# Editing a minibinder against a polymerase nucleotidyl transferase domain

The target is a polymerase nucleotidyl transferase domain-containing protein.

Target sequence: MGEETDSRIVDFLQKVREKYNIRQAIFFGSRAKGKHLKDSDYDIILVSEDFRDIFFSRRSALMYDFWKHWPVEIEPLCYTPEEFEVKKKQMGVVREALKEGIPLC

Starting binder sequence: MSDKEFAKRIIKFLKRHFKILLKDYRSDGKNSEYYKDQLDELLNEILELIKKDSFSEEVKRELKEMYKAYRKLIR

Structure prediction before any mutation:
């Protein structure tokens, strides 16, 4: 990334890590590339064992408490380590994020 | 977060995610099987959410309507 990482996504991750054991986090999409519209969403992948036995959509909903008071939209894709390993082998958003995203941890 | 607000966020996520996958499915013929698999996975999650007894009847009704509408859009 040719520009400084947006402090809001870093702050979001730090708050999430107070409650969840995040193994990996990847900031990706237009904001990570610095080629975003003003109101573009923040895209982030979160990987944690703590997401086991939680529906995929529920995981994203649980993250809302960490950003609901900000004038932004954060779109987290939350995977278990096992799910993440499978998604890495498929074409799609995870592979794109690994190629072009910014690892935050 | 209240159960009502939580359900609202789940439904919002499902709607947004479906729209993105459907757009990619319709525009990228080379990868249509991958996007179809992802759409089918999302439909299955909606069915599983409907089975969860903790949701109100209002939320379950909305999920049933979503499932019905979305299945038609990918057939």
């Amino acid at each position: 990334m040719g520009e400084e990482t947006d402090s809001r996504i870093v702050d979001f991750l730090q708050k999430v890590r107070e409650k969840y054991n995040i193994r990996q986090a990847i900031f990706f999409g237009s904001r990570a590339k610095g080629k975003h519209l003003k109101d573009s969403d923040y895209d982030i992948i979160l990987v944690s064992e703590d997401f086991r036995d939680i529906f995929f959509s529920r995981r994203s909903a649980l993250m809302y408490d960490f950003w609901k008071h900000w004038p932004v939209e954060i779109e987290p894709l939350c995977y278990t380590p096992e799910e993440f390993e499978v998604k890495k082998k498929q074409m799609g958003v995870v592979r794109e994020a690994l190629k072009e995203g910014i690892p935050l941890c | 977060m209240s159960d009502k607000e939580f359900a609202k966020r789940i439904i919002k996520f499902l709607k947004r995610h479906f729209k993105i996958l459907l757009k990619d499915y319709r525009s990228d013929g080379k990868n249509s099987e991958y996007y179809k698999d992802q759409l089918d996975e999302l439909l299955n999650e909606i069915l599983e959410l409907i089975k969860k007894d903790s949701f109100s009847e209002e939320v379950k009704r909305e999920l049933k309507e979503m499932y019905k509408a979305y299945r038609k859009l990918i057939r």

Every structure here is computed, and every statement about binding is inferred from those structures, not measured.

## D28N

Problem: What happens when D28, in the starting binder's first helix, becomes asparagine?

Solution: The mutant is predicted to strengthen binding and becomes the parent, the base for further edits. Aspartate has no lasting target contact, whereas N28 rests against target M91 and hydrogen-bonds to its backbone. The amide's ability to donate a hydrogen bond may explain the gain, although binder Y34 loses its own bond to that backbone.

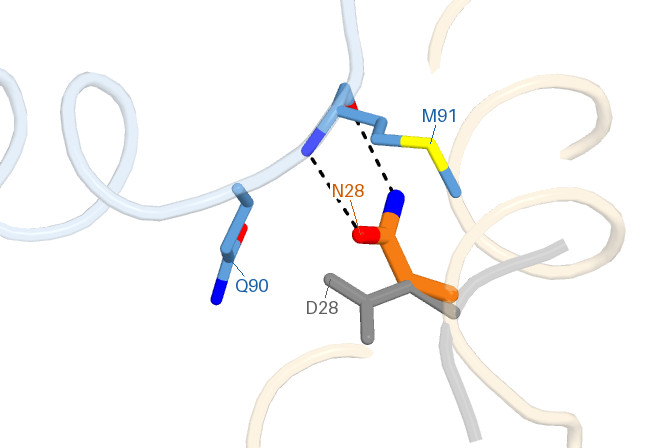
D28N near target Q90 and M91, with the old side chain gray, the new one orange and target residues blue. The close-ups each come from a single predicted structure, whose polar contacts are dashed; the text follows the consensus of the predictions, so the two can differ.

## H17D

Problem: How does aspartate fare in place of H17 in the first helix?

Solution: It comes out far ahead in the prediction and is kept. Histidine touches target F56, while aspartate reaches both F56 and S57. Binder R16 also gains hydrogen bonds to target S60 and the P76 backbone, so the smaller residue may let this stretch of helix settle better.

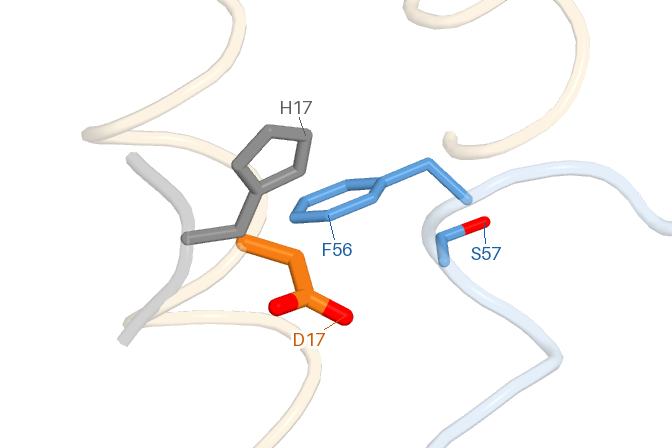
H17D beside target F56 and S57.

## F13E + R16F + D17G

Problem: What follows from these three first-helix edits?

Solution: They are predicted to weaken binding sharply, so the parent stays. Binder F13 lies against target S60 and P76; glutamate keeps the S60 contact but brings negative charge near target E75. Binder F16 still meets target L77 without arginine's hydrogen bonds, and G17 only grazes target S57. Any of these could contribute.

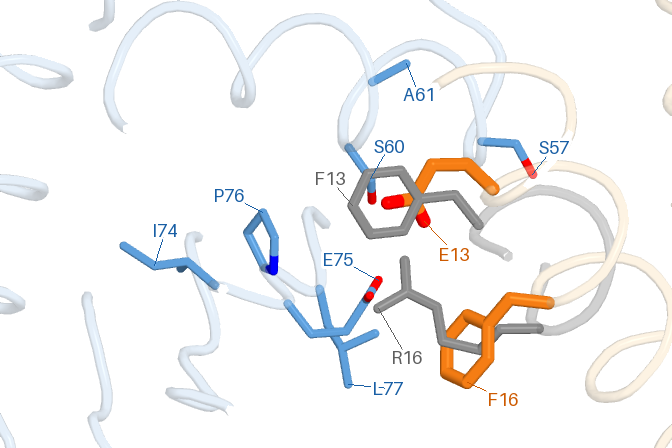
F13E and R16F with target S57, S60, A61, E75, P76 and L77.

## D24E + Y35F + Q38D

Problem: How do these edits across both helices compare with the parent?

Solution: The prediction is about level, and the mutant is set aside. Binder E24 preserves aspartate's salt bridge to target K87. Binder D38 adds another, replacing glutamine's hydrogen bond to the target F56 backbone, and F35 loses a faint touch on target V86. An extra salt bridge evidently does not guarantee a gain.

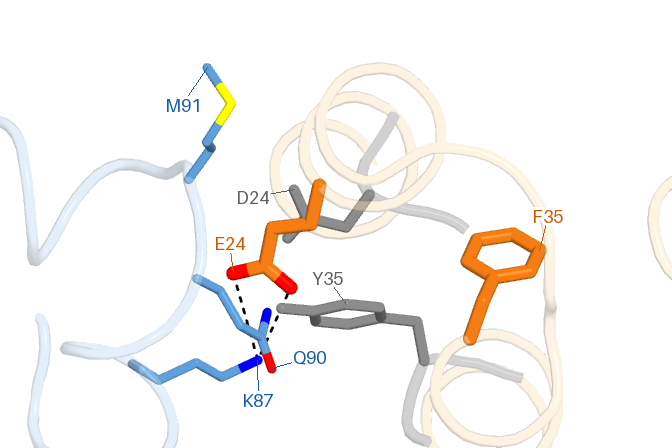
D24E and Y35F near target K87, Q90 and M91.

## L21V + Q38V + E45L

Problem: What is the effect of these hydrophobic replacements across both helices?

Solution: The mutant falls far behind in the prediction and is dropped. Binder V21 keeps leucine's contact with target F56. However, V38 cannot make glutamine's hydrogen bond to that residue's backbone, and L45 touches target R58 without glutamate's bond to S57. Losing these polar links is a plausible cause.

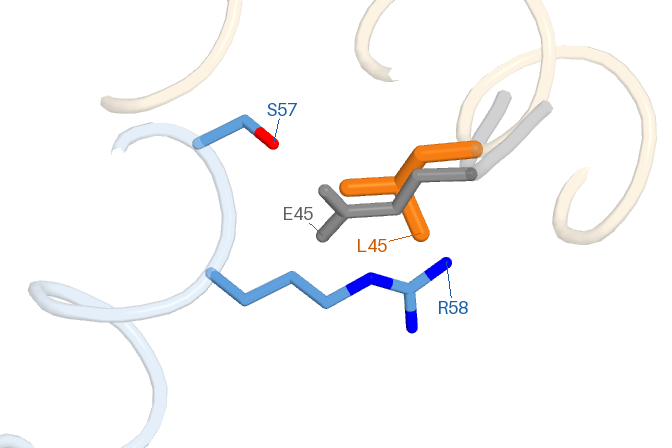
E45L beside target S57 and R58.

## M1E + R16H + E41L

Problem: What happens with edits at the binder's N-terminus and in each helix?

Solution: Predicted binding weakens greatly, and the parent stands. In the parent, M1 touches target Y64, R16 hydrogen-bonds to target S60 and P76, and E41 pairs with target R58. The mutant's placement is too uncertain to say what replaces these contacts.

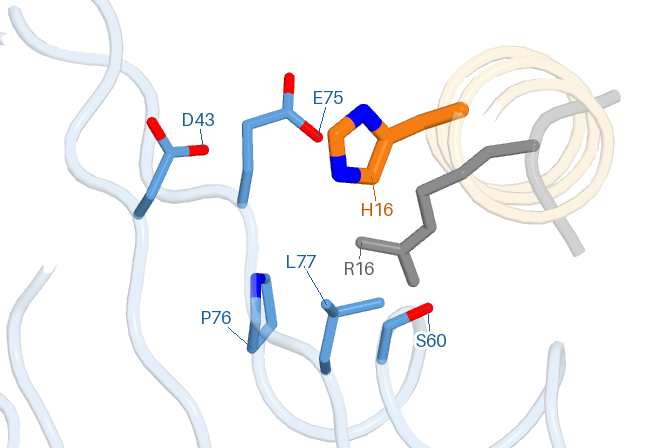
R16H with target D43, S60, E75, P76 and L77.

## S27L + L49E

Problem: How does the binder fare with a new leucine in the first helix and a new glutamate in the second?

Solution: It comes out ahead in the prediction and becomes the parent. Neither old residue holds a stable target contact. Now L27 lies against the hydrophobic target M91, and E49 forms a salt bridge with target R58. Both pairings suit their surroundings, but their contributions cannot be separated.

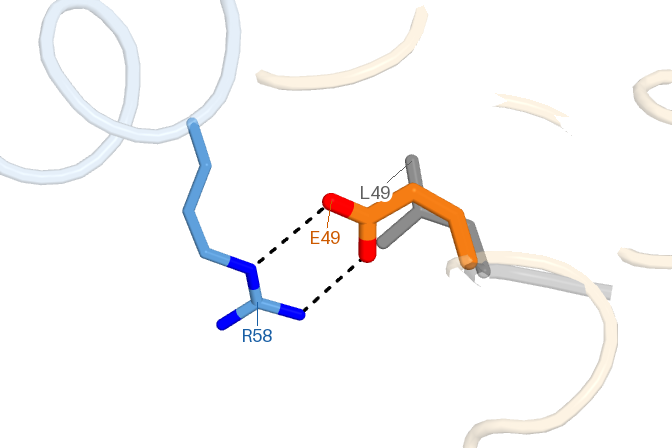
L49E beside target R58.

## K12E + E45R + E49D

Problem: What do two charge reversals and a shorter acid do?

Solution: They are predicted to weaken binding severely and are discarded. Binder E12 loses lysine's salt bridges to target E73 and E75. Binder R45 gives up glutamate's hydrogen bonds to the target S57 and R58 backbone and brings positive charge near R58. Binder D49 loses the bridge to that arginine, perhaps for lack of reach.

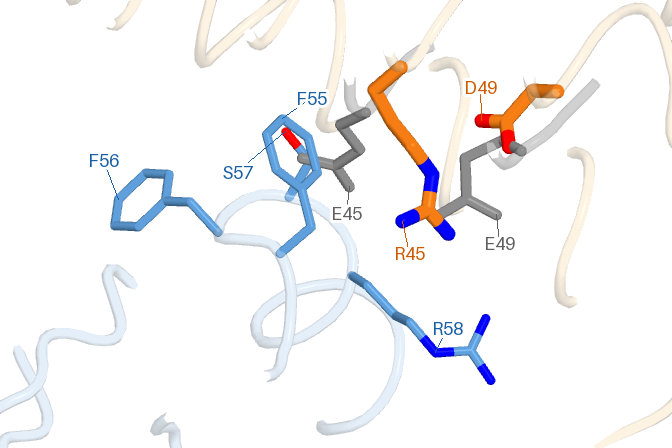
E45R and E49D with target F55, F56, S57 and R58.

## K52Y

Problem: What does tyrosine do in place of K52, in the loop after the second helix?

Solution: Predicted binding is essentially unchanged, so the parent remains. The edit removes a positive charge near target R58, but tyrosine only brushes that residue. Relieving this apparent repulsion seems insufficient by itself.

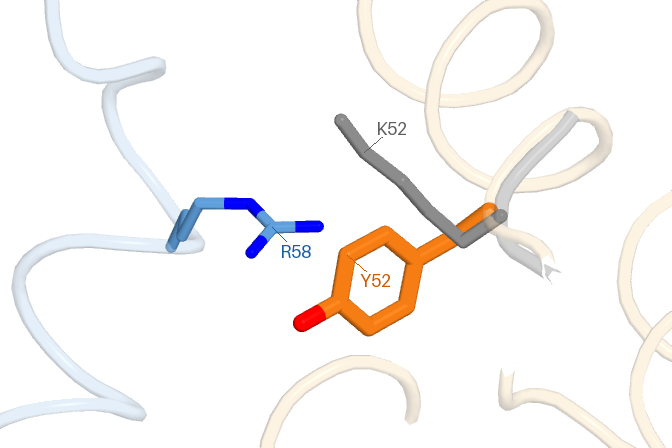
K52Y beside target R58.

## D17V

Problem: How does valine compare with aspartate at binder position 17?

Solution: Valine comes out far behind in the prediction and is rejected. In the parent, D17 touches target F56 and hydrogen-bonds to S57, while V17 keeps no regular contact. This single edit suggests that the site favors a polar partner despite the neighboring aromatic ring.

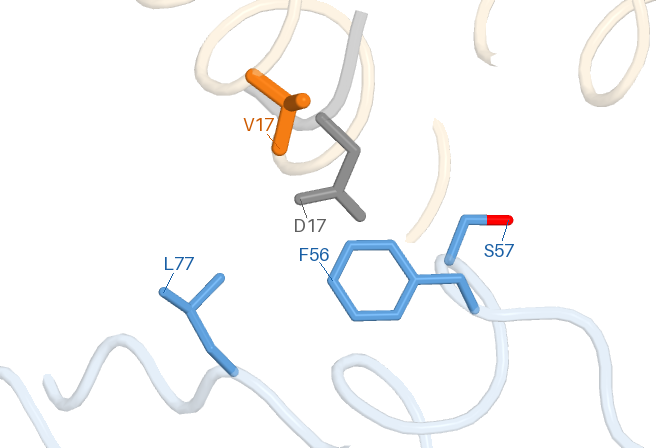
D17V near target F56, S57 and L77.

## E5K + L14I + E45L

Problem: What follows from two first-helix edits combined with leucine at 45?

Solution: A large weakening of binding is predicted, and the parent is retained. Binder K5 loses glutamate's contact with target Y64, and residue 14 moves from target S57 to F55. Binder L45 still touches target F55 but cannot accept hydrogen bonds from the S57 and R58 backbone. E45L again accompanies a loss, though never alone.

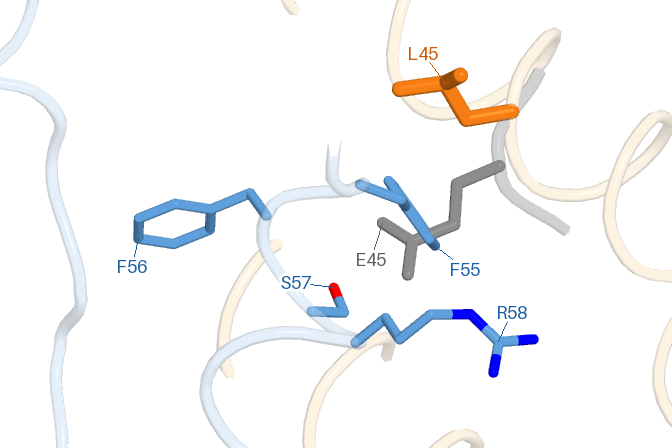
E45L with target F55, F56, S57 and R58.

## R16L + Q38E

Problem: How do leucine in the first helix and glutamate in the second fare together?

Solution: The pair lands far behind in the prediction and is not kept. Binder E38 turns a hydrogen bond with target K87 into a salt bridge. Binder L16 only skims target E75 and L77, losing arginine's bonds to S60 and P76, which looks the likelier cause.

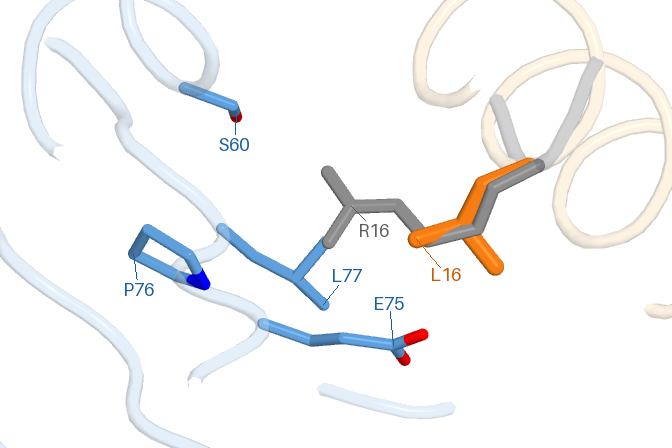
R16L with target S60, E75, P76 and L77.

## D17E

Problem: What happens when the acid at binder position 17 grows by one carbon?

Solution: The edit is predicted to weaken binding greatly, so aspartate stays. The binder shifts, and E17 makes only a glancing contact with target L77 in place of F56 and S57. Charge alone is not enough: the site appears to need aspartate's short reach as well as its polarity.

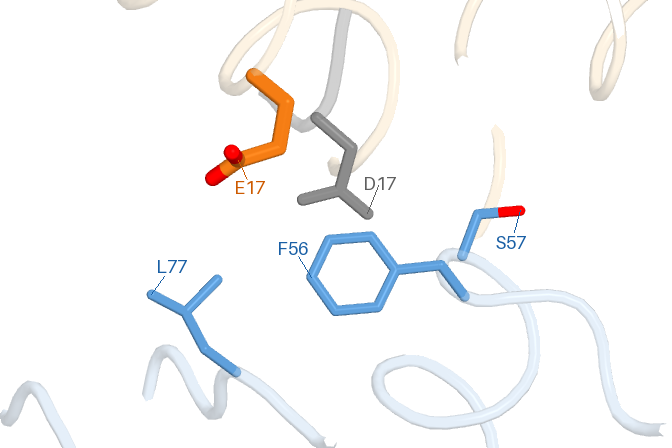
D17E near target F56, S57 and L77.

## I10V + F13V + L27P

Problem: What is the effect of two valines and a proline in the first helix?

Solution: The mutant trails far behind in the prediction and is dropped. Binder V10 keeps target R58 but loses S57 and A61. Binder V13 no longer reaches target A61, E75 or P76, and P27 loses target M91. Smaller side chains probably leave gaps, and proline may also distort the helix.

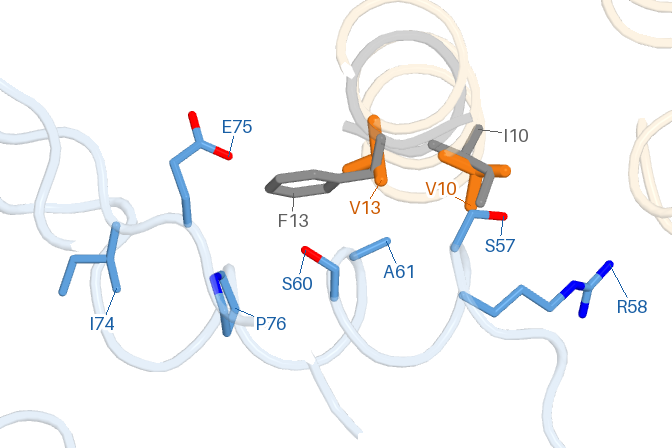
F13V and I10V with target S57, R58, S60, A61, E75 and P76.

## I10L + Q38D + K52Y

Problem: How does I10L fare alongside two previously tried edits?

Solution: The combination is predicted to strengthen binding and becomes the parent. Binder L10 keeps target S57 and R58 but loses A61. Binder D38 replaces a hydrogen bond to target K87 with a salt bridge, and Y52 now rests against target R58. The latter two edits appeared in level mutants, but I10L is never tested alone, so credit stays with the group.

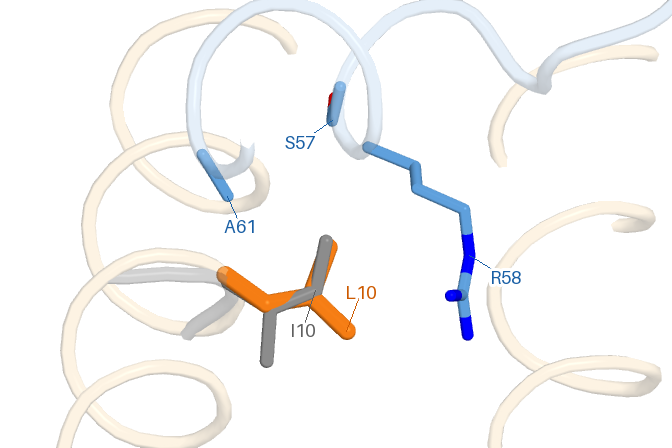
I10L beside target S57, R58 and A61.

## M1F + E45A

Problem: What do an N-terminal phenylalanine and a second-helix alanine do?

Solution: They are predicted to weaken binding substantially and are discarded. Binder F1 keeps target Y64 and D65 but loses methionine's contacts with L62 and K68 and its backbone bond to D65. Binder A45 touches only target F55, without glutamate's hydrogen bonds to the F56–R58 backbone. Either loss could matter.

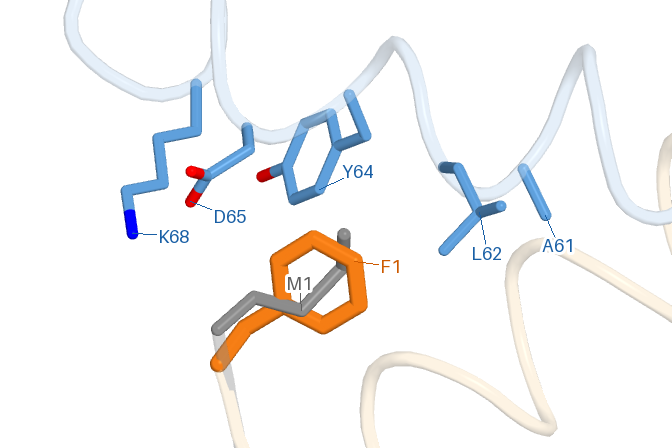
M1F with target A61, L62, Y64, D65 and K68.

## R9K + D38N + F55M

Problem: How do edits in both helices and at the binder's own F55, in a loop, turn out?

Solution: The mutant roughly ties in the prediction, and the parent stays. Binder K9 reproduces arginine's contacts with target A61, Y64 and W67 and its salt bridge to E73. Binder residue 55 grazes target R58 either way. Binder N38 loses the bridge to target K87, possibly offset by new hydrogen bonds from binder Y34 and Y35 to target K87 and Q90.

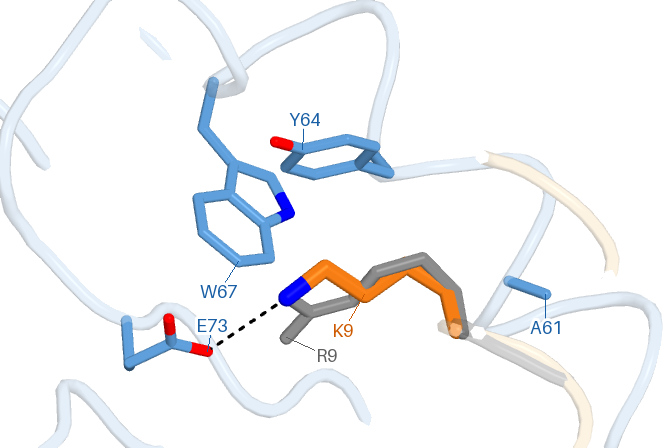
R9K with target A61, Y64, W67 and E73.

## L14A + R16D + D38Q

Problem: What follows from two first-helix edits and a return to glutamine at 38?

Solution: The mutant comes out far behind in the prediction and is rejected. Binder A14 retains little of leucine's contact with target S57, and Q38 loses the bridge to target K87. Binder D16 gives up arginine's hydrogen bonds and sets negative charge near target E75, a likely contributor.

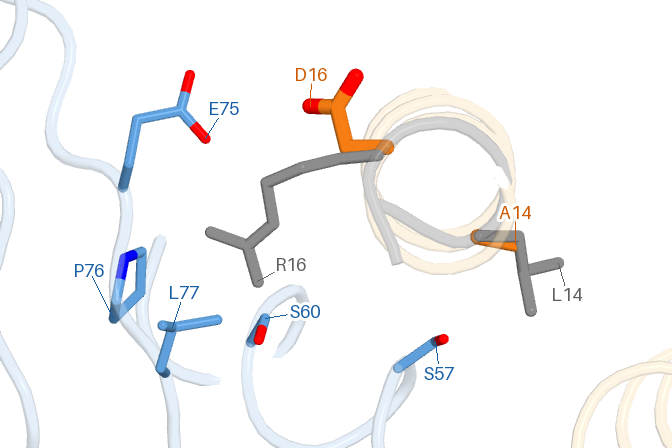
R16D and L14A with target S57, S60, E75, P76 and L77.

## What this target wants from a binder

The best design carries I10L + H17D + S27L + D28N + Q38D + L49E + K52Y. It comes out far ahead of the start in the prediction, with a confidently modelled interface.

Final binder sequence: MSDKEFAKRLIKFLKRDFKILLKDYRLNGKNSEYYKDDLDELLNEILEEIKYDSFSEEVKRELKEMYKAYRKLIR

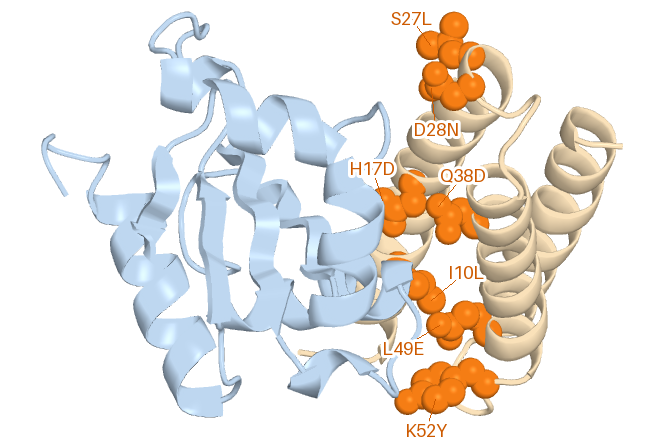
The final complex, with the target pale blue, the binder pale orange and side chains that differ from the start as orange spheres.

The predictions most clearly favor aspartate at binder position 17, against target F56 and S57, where histidine, valine and glutamate all do much worse. They also favor asparagine over aspartate at 28, beside target M91.

The remaining preferences rest on grouped edits. Binder R16 bonds to target S60 and the P76 backbone, while E45 accepts bonds from the target F56–R58 backbone. Every mutant replacing either falls far behind in the prediction.

The models favor substantial hydrophobic side chains at binder positions 10, 13 and 14, over the target helix around S57–A61, with M1 near target L62 and Y64 and L27 against target M91. They favor positive residues at 9 and 12 facing target E73 and E75, and glutamate at 49 facing target R58. Binder position 38, near target K87, appears more tolerant.

The changes to avoid, by these predictions, are acids at 12, 13 or 16 near target E75, a positive charge at 45, shrinking the central hydrophobic residues, and trading hydrogen-bonding side chains for nonpolar ones at 16, 17 or 45.